# A helical minibinder against a Bacteroidales cytidine deaminase

The starting design is a 94-residue minibinder that lays its second helix across a cytidine deaminase from Bacteroidales.

Target sequence: MKNIKIEIGIKLCDFTELPKEEQELLTEAIRATDNSYANYSKFYVGAALRLNNGKIMIGANQENAAFPSGLCAERTAIFAAQANYPDQPIRTLAVAAKNSDGLLKQPVTPCGACRQVILEIEDRYKSPIRILLYGTEGVYCIDSVKDLLPLSFIDENMR

Starting binder: GNELQRRIQQVQDQIDRAQIMLQMNQHAFAHITRVLERIERRLAQTSSRSERERLREERATKQMLRYQAYNEIVSLKPRIAALQAELARLLAQQ

In silico complex, binder last:
């Protein structure tokens, strides 16, 4: 029998302690929640990413009655960045979510499909993407989606 | 040959796993929708501030989980179709 340990590098940070550049990006992700169309989940997610050249691209979930025609906030931002700036790695990705009561207290985490897309981009550009997940009670700060893959394994193993 | 059969089995295994994941997410979406309907009814009926706050927090958690299930369904359906097309191409080589 062999024990395997997995360490996950996730920091919980106060919004005000983050660098101004990251505070600005999170603010853009929060604004992007207003661009969401979420008729089926009633969960409004905004995303903002910063490219190596400093440009910001936003995304918001766009749901559809034919579910496969929908797209999550992270992927709307990432695919727009790839289409418009295919030579630019993504430096930072910020995500925020709200419902009818307002912004969530706890950060939202990317779904498995979004984690796979982010992983592909990290590999394609040979550059990790810093991930900031906004909550009103704190921000999860993650240096690479690889730190979310063990969380994905944990979710599969949990009830 | 043996290499072709191995590739066929690998693609079939990928299809099987993806179909299980799709079914689980479809079930989760429907189940959570029913839970959220119950929460909405309780929110409309309760006069307790503490119960209302608890229900609002549960609603937010369930809405997030439903959103995650929605996005898994979005990605899994076209992936399964693509794998099925690949399997058909491999089987035609037998």
């Amino acid at each position: 029998m062999k024990n395997i340990k997995i360490e996950i590098g996730i920091k919980l940070c106060d919004f005000t302690e983050l660098p101004k550049e990251e505070q600005e990006l999170l603010t853009e992700a929060i604004r992007a929640t207003d661009n969401s169309y979420a008729n089926y989940s009633k969960f409004y997610v905004g995303a903002a990413l910063r490219l190596n050249n400093g440009k910001i691209m936003i995304g918001a979930n766009q749901e559809n009655a034919a579910f496969p025609s929908g797209l999550c906030a992270e992927r709307t931002a990432i695919f727009a960045a790839q289409a418009n700036y295919p030579d630019q790695p993504i430096r930072t990705l910020a995500v925020a979510a709200k419902n009818s009561d307002g912004l969530l207290k706890q950060p939202v985490t990317p779904c498995g499909a979004c984690r796979q897309v982010i992983l592909e981009i990290e590999d394609r550009y040979k550059s990790p993407i810093r991930i900031l997940l906004y909550g009103t009670e704190g921000v999860y700060c993650i240096d690479s989606v690889k730190d979310l893959l063990p969380l994905s394994f944990i979710d599969e193993n949990m009830r | 040959g043996n290499e072709l059969q191995r590739r066929i089995q690998q693609v079939q295994d990928q299809i099987d796993r993806a179909q299980i994941m799709l079914q689980m997410n479809q079930h989760a979406f429907a189940h959570i929708t029913r839970v959220l309907e119950r929460i909405e009814r309780r929110l409309a009926q309760t006069s307790s501030r503490s119960e209302r706050e608890r229900l609002r927090e549960e609603r937010a958690t369930k809405q997030m989980l439903r959103y995650q299930a929605y996005n898994e369904i979005v990605s899994l359906k076209p992936r399964i179709a693509a794998l099925q097309a690949e399997l058909a191409r491999l089987l035609a080589q037998q």

At one end of the contact face, binder R56, E57 and R59 form salt bridges with target D101 and K105. In the middle, binder M64 and Y67 rest on target F43. Farther along, binder Y70, I73 and V74 gather around target F67, joined by F29 from helix 1.

All structures and binding effects here are model predictions, and experiments might show something different. Each mutant is built on the current lead, the best design so far, and compared with it. Changes always refer to binder residues.

## The middle of helix 2

The first mutant combines A60N and L65R. Binder A60 only grazes target F43, N99 and L104, and L65 has no stable contact. Computed binding goes down. N60 hydrogen-bonds to target N99 and lies against L104, while R65 finds no partner. A polar amide may be a poor match for this partly greasy spot, and binder R17 also ends up near the like-charged target R159.

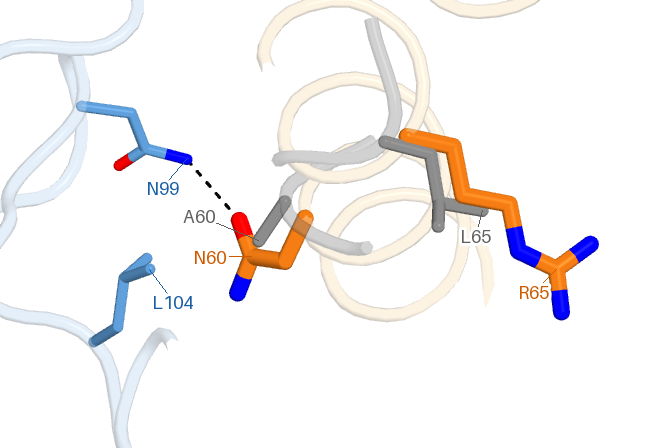
A60N and L65R near target N99 and L104, with old side chains in gray, new ones in orange and target residues in blue. The close-ups each come from a single predicted structure, whose polar contacts are dashed; the text goes by what most predictions agree on, which may be fewer bonds.

R59K and Q63W alter the binder's salt bridge to target D101 and its hydrogen bond to target N99. This mutant is far less likely to bind, by the model. It has no reliable pose, so any explanation is tentative, but tryptophan may be too bulky for the space glutamine occupies.

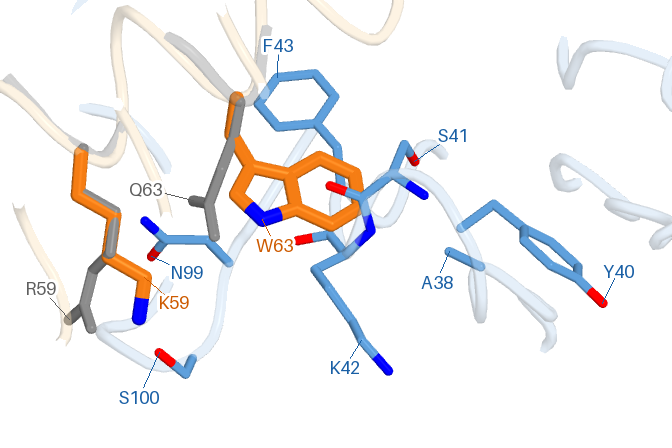
Q63W and R59K laid onto the earlier pose, near target K42, F43, N99 and S100.

Next come E53V and R66E. Binder E53 brushes target K105, while R66 rests on target S41 and hydrogen-bonds to its backbone. The pair is expected to hurt. V53 has no lasting contact, E66 hardly reaches target Y40 and S41, and binder Y67 and Y70 lose contacts with that loop too. Glutamate cannot donate a hydrogen bond as arginine does, which may loosen this edge.

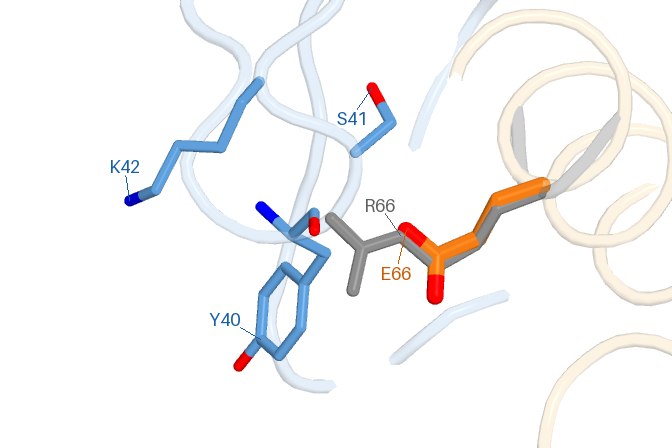
R66E beside target Y40, S41 and K42.

M64N and R66Q replace the methionine lying on target F43 and V108, along with the arginine that holds target S41. Computed binding drops sharply, and the model cannot place the binder with confidence. Losing nonpolar cover and a backbone hydrogen bond together could explain this, though their shares are unknown.

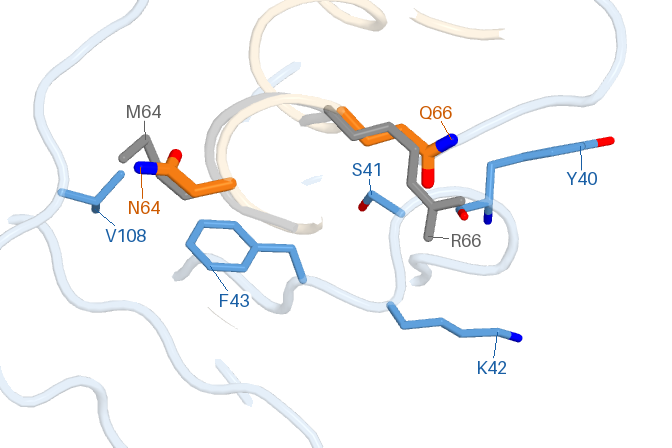
R66Q and M64N near target Y40, S41, F43 and V108.

## The ends of the contact face

Binder F29 touches target Y40 and F67, and binder V74 touches target F67 and P68. With F29N and V74F, computed binding stays about level. N29 lets go of the target, while F74 spreads across target P68, S69, G70 and L71. Binder Y67 gains hydrogen bonds to target A73 and E74, but both it and R66 leave target S41. Gains and losses may cancel, and the current lead stays.

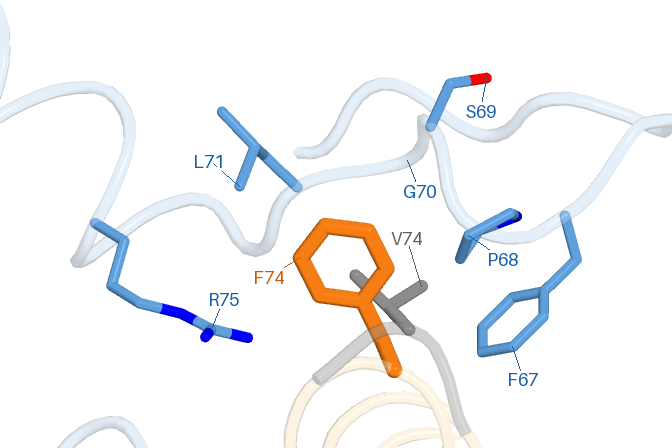
V74F beside target F67 through L71 and R75.

E53Y and R59Q change a glutamate at the fringe of target K105 and the arginine paired with target D101. They are predicted to weaken binding. Y53 makes a hydrogen bond to K105, but Q59 holds nothing steadily. The new bond probably does not repay the lost salt bridge.

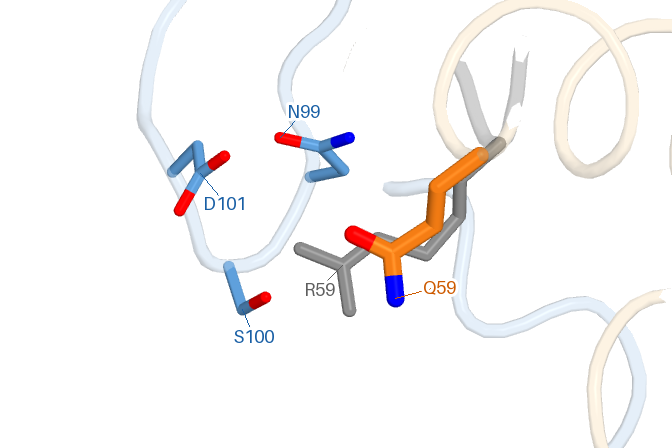
R59Q near target N99, S100 and D101.

At the other end, S75N and K77Y replace a serine that just reaches target A113 and a lysine lying on target P68. This mutant is more likely to bind, by the model, and becomes the current lead. N75 hydrogen-bonds to target R75 and sits against A113, while Y77 keeps the P68 contact. The amide's longer reach and a ring against proline may both contribute, outweighing the lost contacts of binder Y67 with target N61 and binder E72 with target G112.

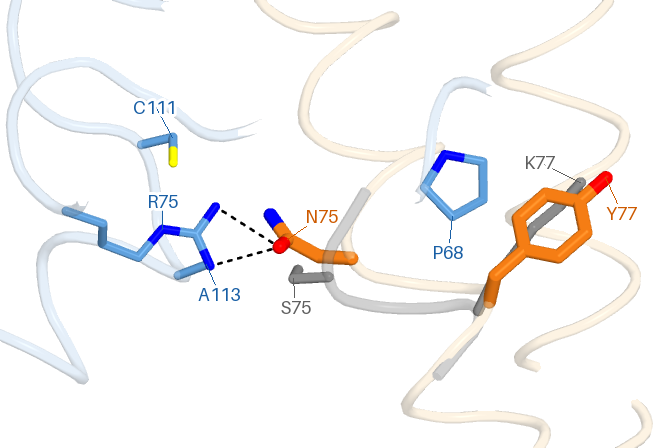
S75N and K77Y with target P68, R75, C111 and A113.

F29V and Q63S shrink the ring on target Y40 and F67 and the glutamine bonded to target N99. The pair is expected to hurt badly, and no trustworthy pose emerges. Serine may be too short to reach N99. Binder F29 was replaced earlier without net cost, which casts suspicion on Q63S, although valine could also disturb helix 1.

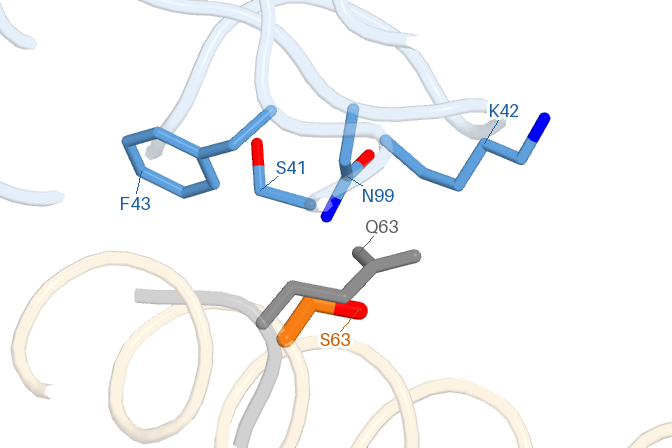
Q63S near target S41, K42, F43 and N99.

## Around the target's D101 loop

Binder R56 lies against target D101 and forms a salt bridge with it, while A60 scarcely meets target F43, N99 and L104. R56K with A60M is predicted to strengthen binding, and both changes enter the current lead. K56 keeps the contact but loses the bridge, and M60 settles onto target N99 and L104. A long, flexible, nonpolar side chain plausibly fills space that alanine left empty.

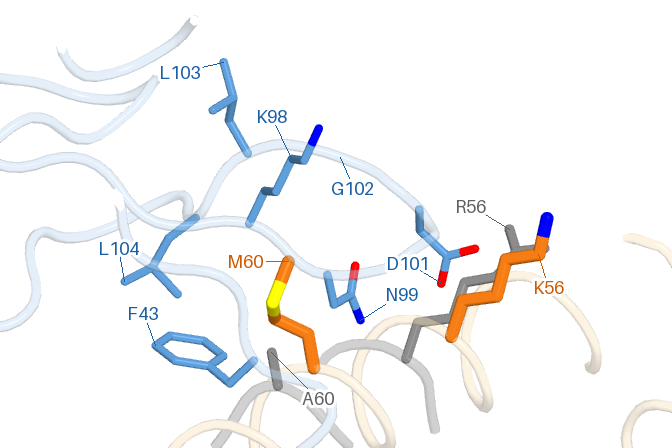
A60M and R56K among target F43, N99, D101 and L104.

K56A and R59A trim both basic binder residues that meet target D101. Computed binding falls steeply. A56 is almost out of reach of D101, and A59 has no consistent partner. The likely cost is that this aspartate is left without a nearby positive charge from either position.

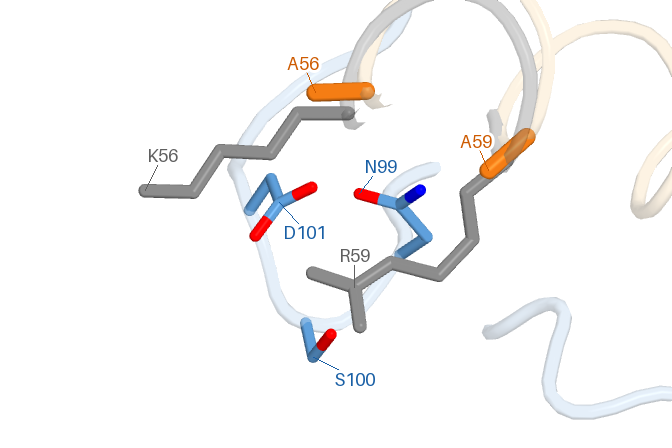
R59A and K56A near target N99, S100 and D101.

Q63L and Y67F remove polar groups from the glutamine bonded to target N99 and the tyrosine on target S41, F43 and V45. The model makes this mutant much less likely to bind. Both new side chains touch the same residues as before, but the N99 hydrogen bond is gone, as are the contacts of binder K56 with target D101 and binder E57 with target K105. Nonpolar contact alone seems insufficient here, though the two changes cannot be separated.

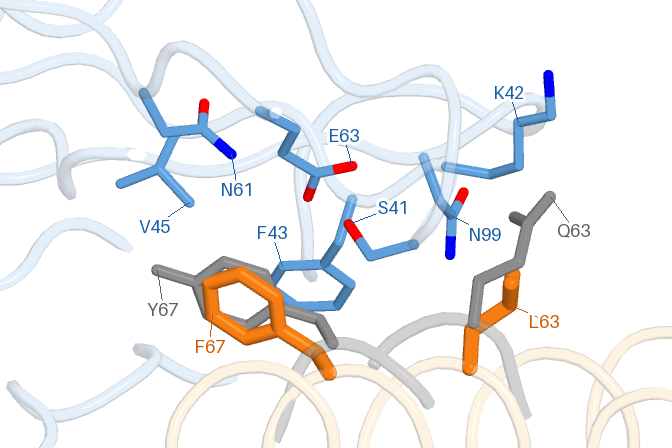
Y67F and Q63L with target S41, F43, V45 and N99.

F29Y adds a hydroxyl to the ring on target Y40 and F67, and K56R restores arginine beside target D101. Predicted binding is essentially unchanged, so neither is kept. Y29 adds a hydrogen bond to the backbone of target Y40, and R56 regains its salt bridge. The contacts do not explain why these additions bring no benefit.

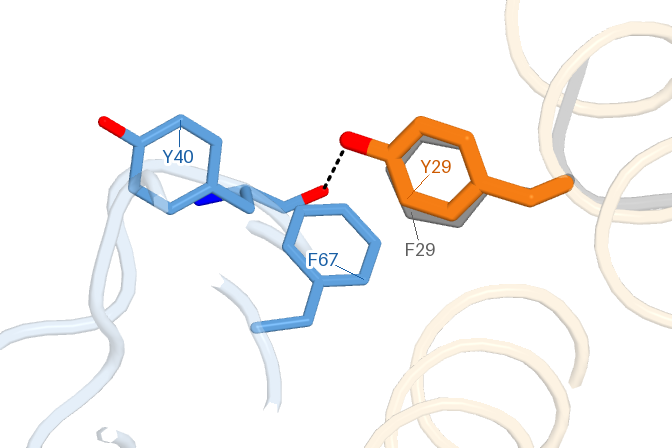
F29Y next to target Y40 and F67.

K56R returns, this time with M60Q, at the binder's contacts with target D101 and with target N99 and L104. The combination is expected to hurt. R56 again bridges to D101, and Q60 keeps methionine's contacts while hydrogen-bonding to target N99 and the G102 backbone. Since K56R was part of a neutral mutant, M60Q is the likelier cause. As with asparagine here, new hydrogen bonds may not cover the cost of taking an amide out of water.

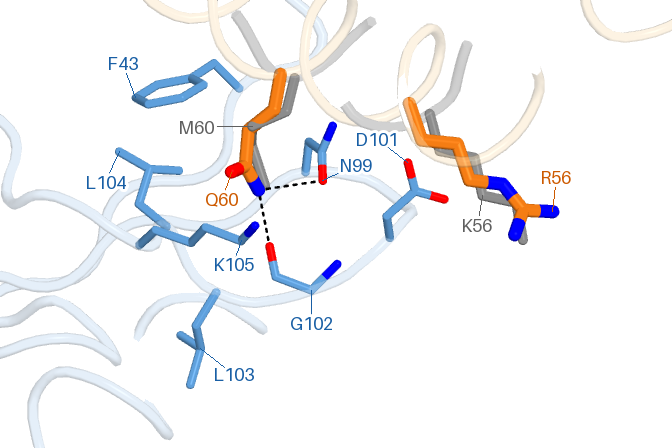
M60Q and K56R with target F43, N99, D101, G102 and L104.

## Target F67 and the neighboring loops

Binder Y70 touches target Y40, E63 and F67 and hydrogen-bonds to the N64 backbone, while binder V74 rests on target F67 and P68. With Y70I and V74T, computed binding goes up, giving a new current lead. I70 fits against target Y40, S41 and F67. T74 keeps valine's shape and contacts and adds a hydrogen bond to the target F67 backbone. That bond and a more compact residue at 70 may seat the helix better. Binder Q63 also gains target F43, although binder F29 leaves target Y40 and binder Y67 leaves target S41.

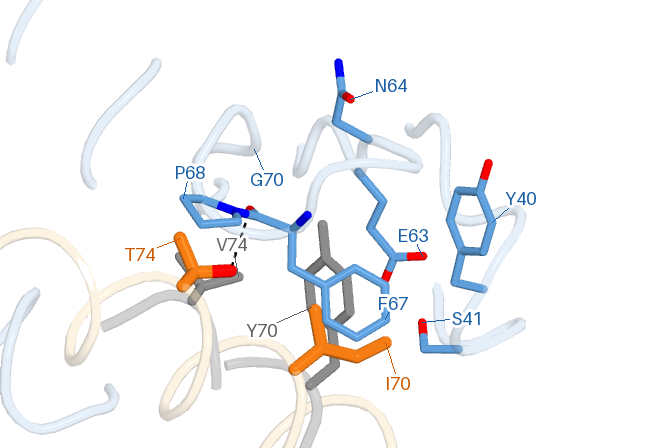
Y70I and V74T with target Y40, S41, F67 and P68.

E57F and Y67K replace a glutamate now only skimming target K105 and the tyrosine on target F43 and V45. They are predicted to weaken binding greatly. The pose is too uncertain to read, but a charged lysine is probably a poor substitute for a ring on those nonpolar residues.

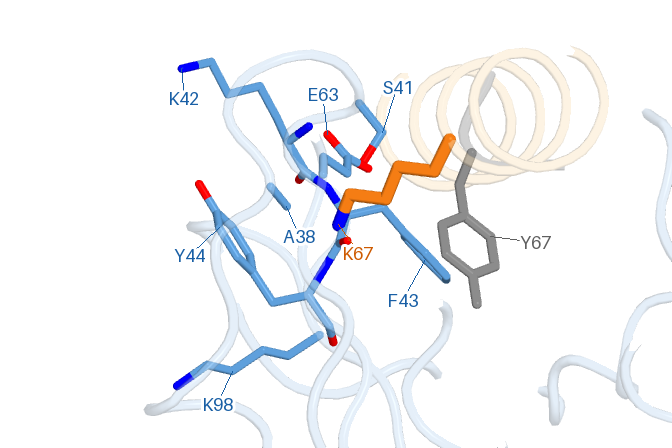
Y67K laid onto the earlier pose, near target S41, F43, Y44 and E63.

F29P and M60A change the ring on target F67 and the methionine that now covers target F43, N99 and L104. Computed binding goes down by a wide margin. P29 still touches target F67, but A60 makes only glancing contact with its three neighbors. Reopening that space probably costs something, and proline may also distort helix 1.

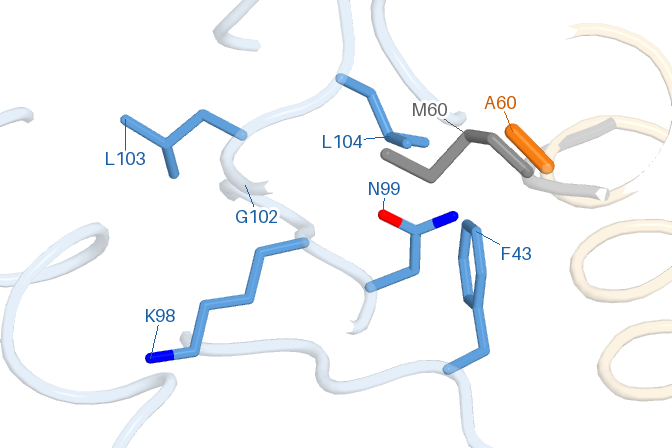
M60A near target F43, N99 and L104.

Binder R59 pairs with target D101, and binder T74 touches target F67 and P68, bonding to the F67 backbone. Making R59I and T74N leaves the design less likely to bind, by the model. N74 preserves threonine's contacts, whereas I59 only brushes target N99. The missing salt bridge is the more evident explanation.

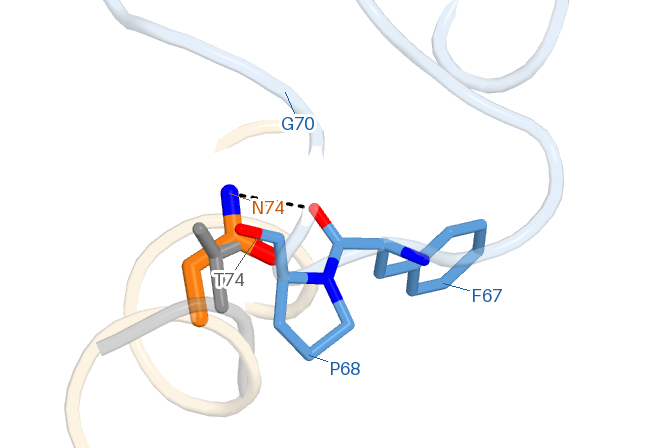
T74N beside target F67, P68 and G70.

I70F and N71Q enlarge the binder residues on target Y40, S41 and F67 and on target C111, respectively. The pair is expected to hurt. F70 trades target S41 for E63, much like the original tyrosine, and Q71 stays on C111. Binder Q63 loses a contact with target K42. A ring at 70 may fit less well than isoleucine, though the longer Q71 could share the blame.

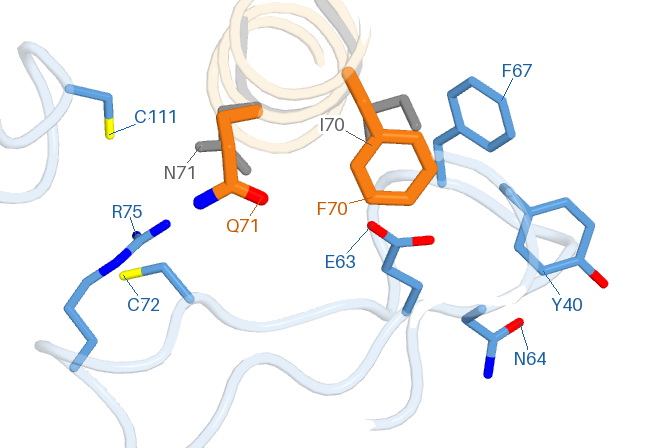
I70F and N71Q with target Y40, E63, F67 and C111.

## The interface as a whole

The best design carries R56K, A60M, Y70I, V74T, S75N and K77Y. It is predicted to bind far better than the starting design, and its modelled interface is confident.

Final binder: GNELQRRIQQVQDQIDRAQIMLQMNQHAFAHITRVLERIERRLAQTSSRSERERLKEERMTKQMLRYQAINEITNLYPRIAALQAELARLLAQQ

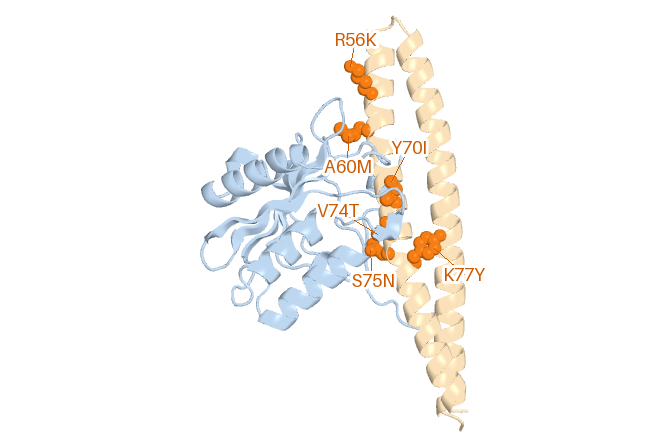
The final complex, with the target in pale blue, the binder in pale orange and side chains that differ from the start as orange spheres.

The predictions favor a helix with a nonpolar face and well-placed polar anchors, although every change was tested in a pair, so single-position preferences are inferred. Target F43 and its neighbors appear to want methionine at binder positions 60 and 64 and tyrosine at 67. Around them, binder R59 pairs with target D101, Q63 bonds to target N99, and R66 holds the backbone of target Y40 and S41. Every mutant replacing one of these three has lower computed binding. Position 56 seems to accept lysine or arginine.

Near target F67 and P68, the model favors compact branched side chains, isoleucine at binder position 70 and threonine at 74, with tyrosine at 77 and an asparagine at 75 reaching target R75. The predictions argue against alanine or an amide at binder position 60, lysine at 67, proline in helix 1, and giving up an established polar anchor for an extra hydrogen bond elsewhere.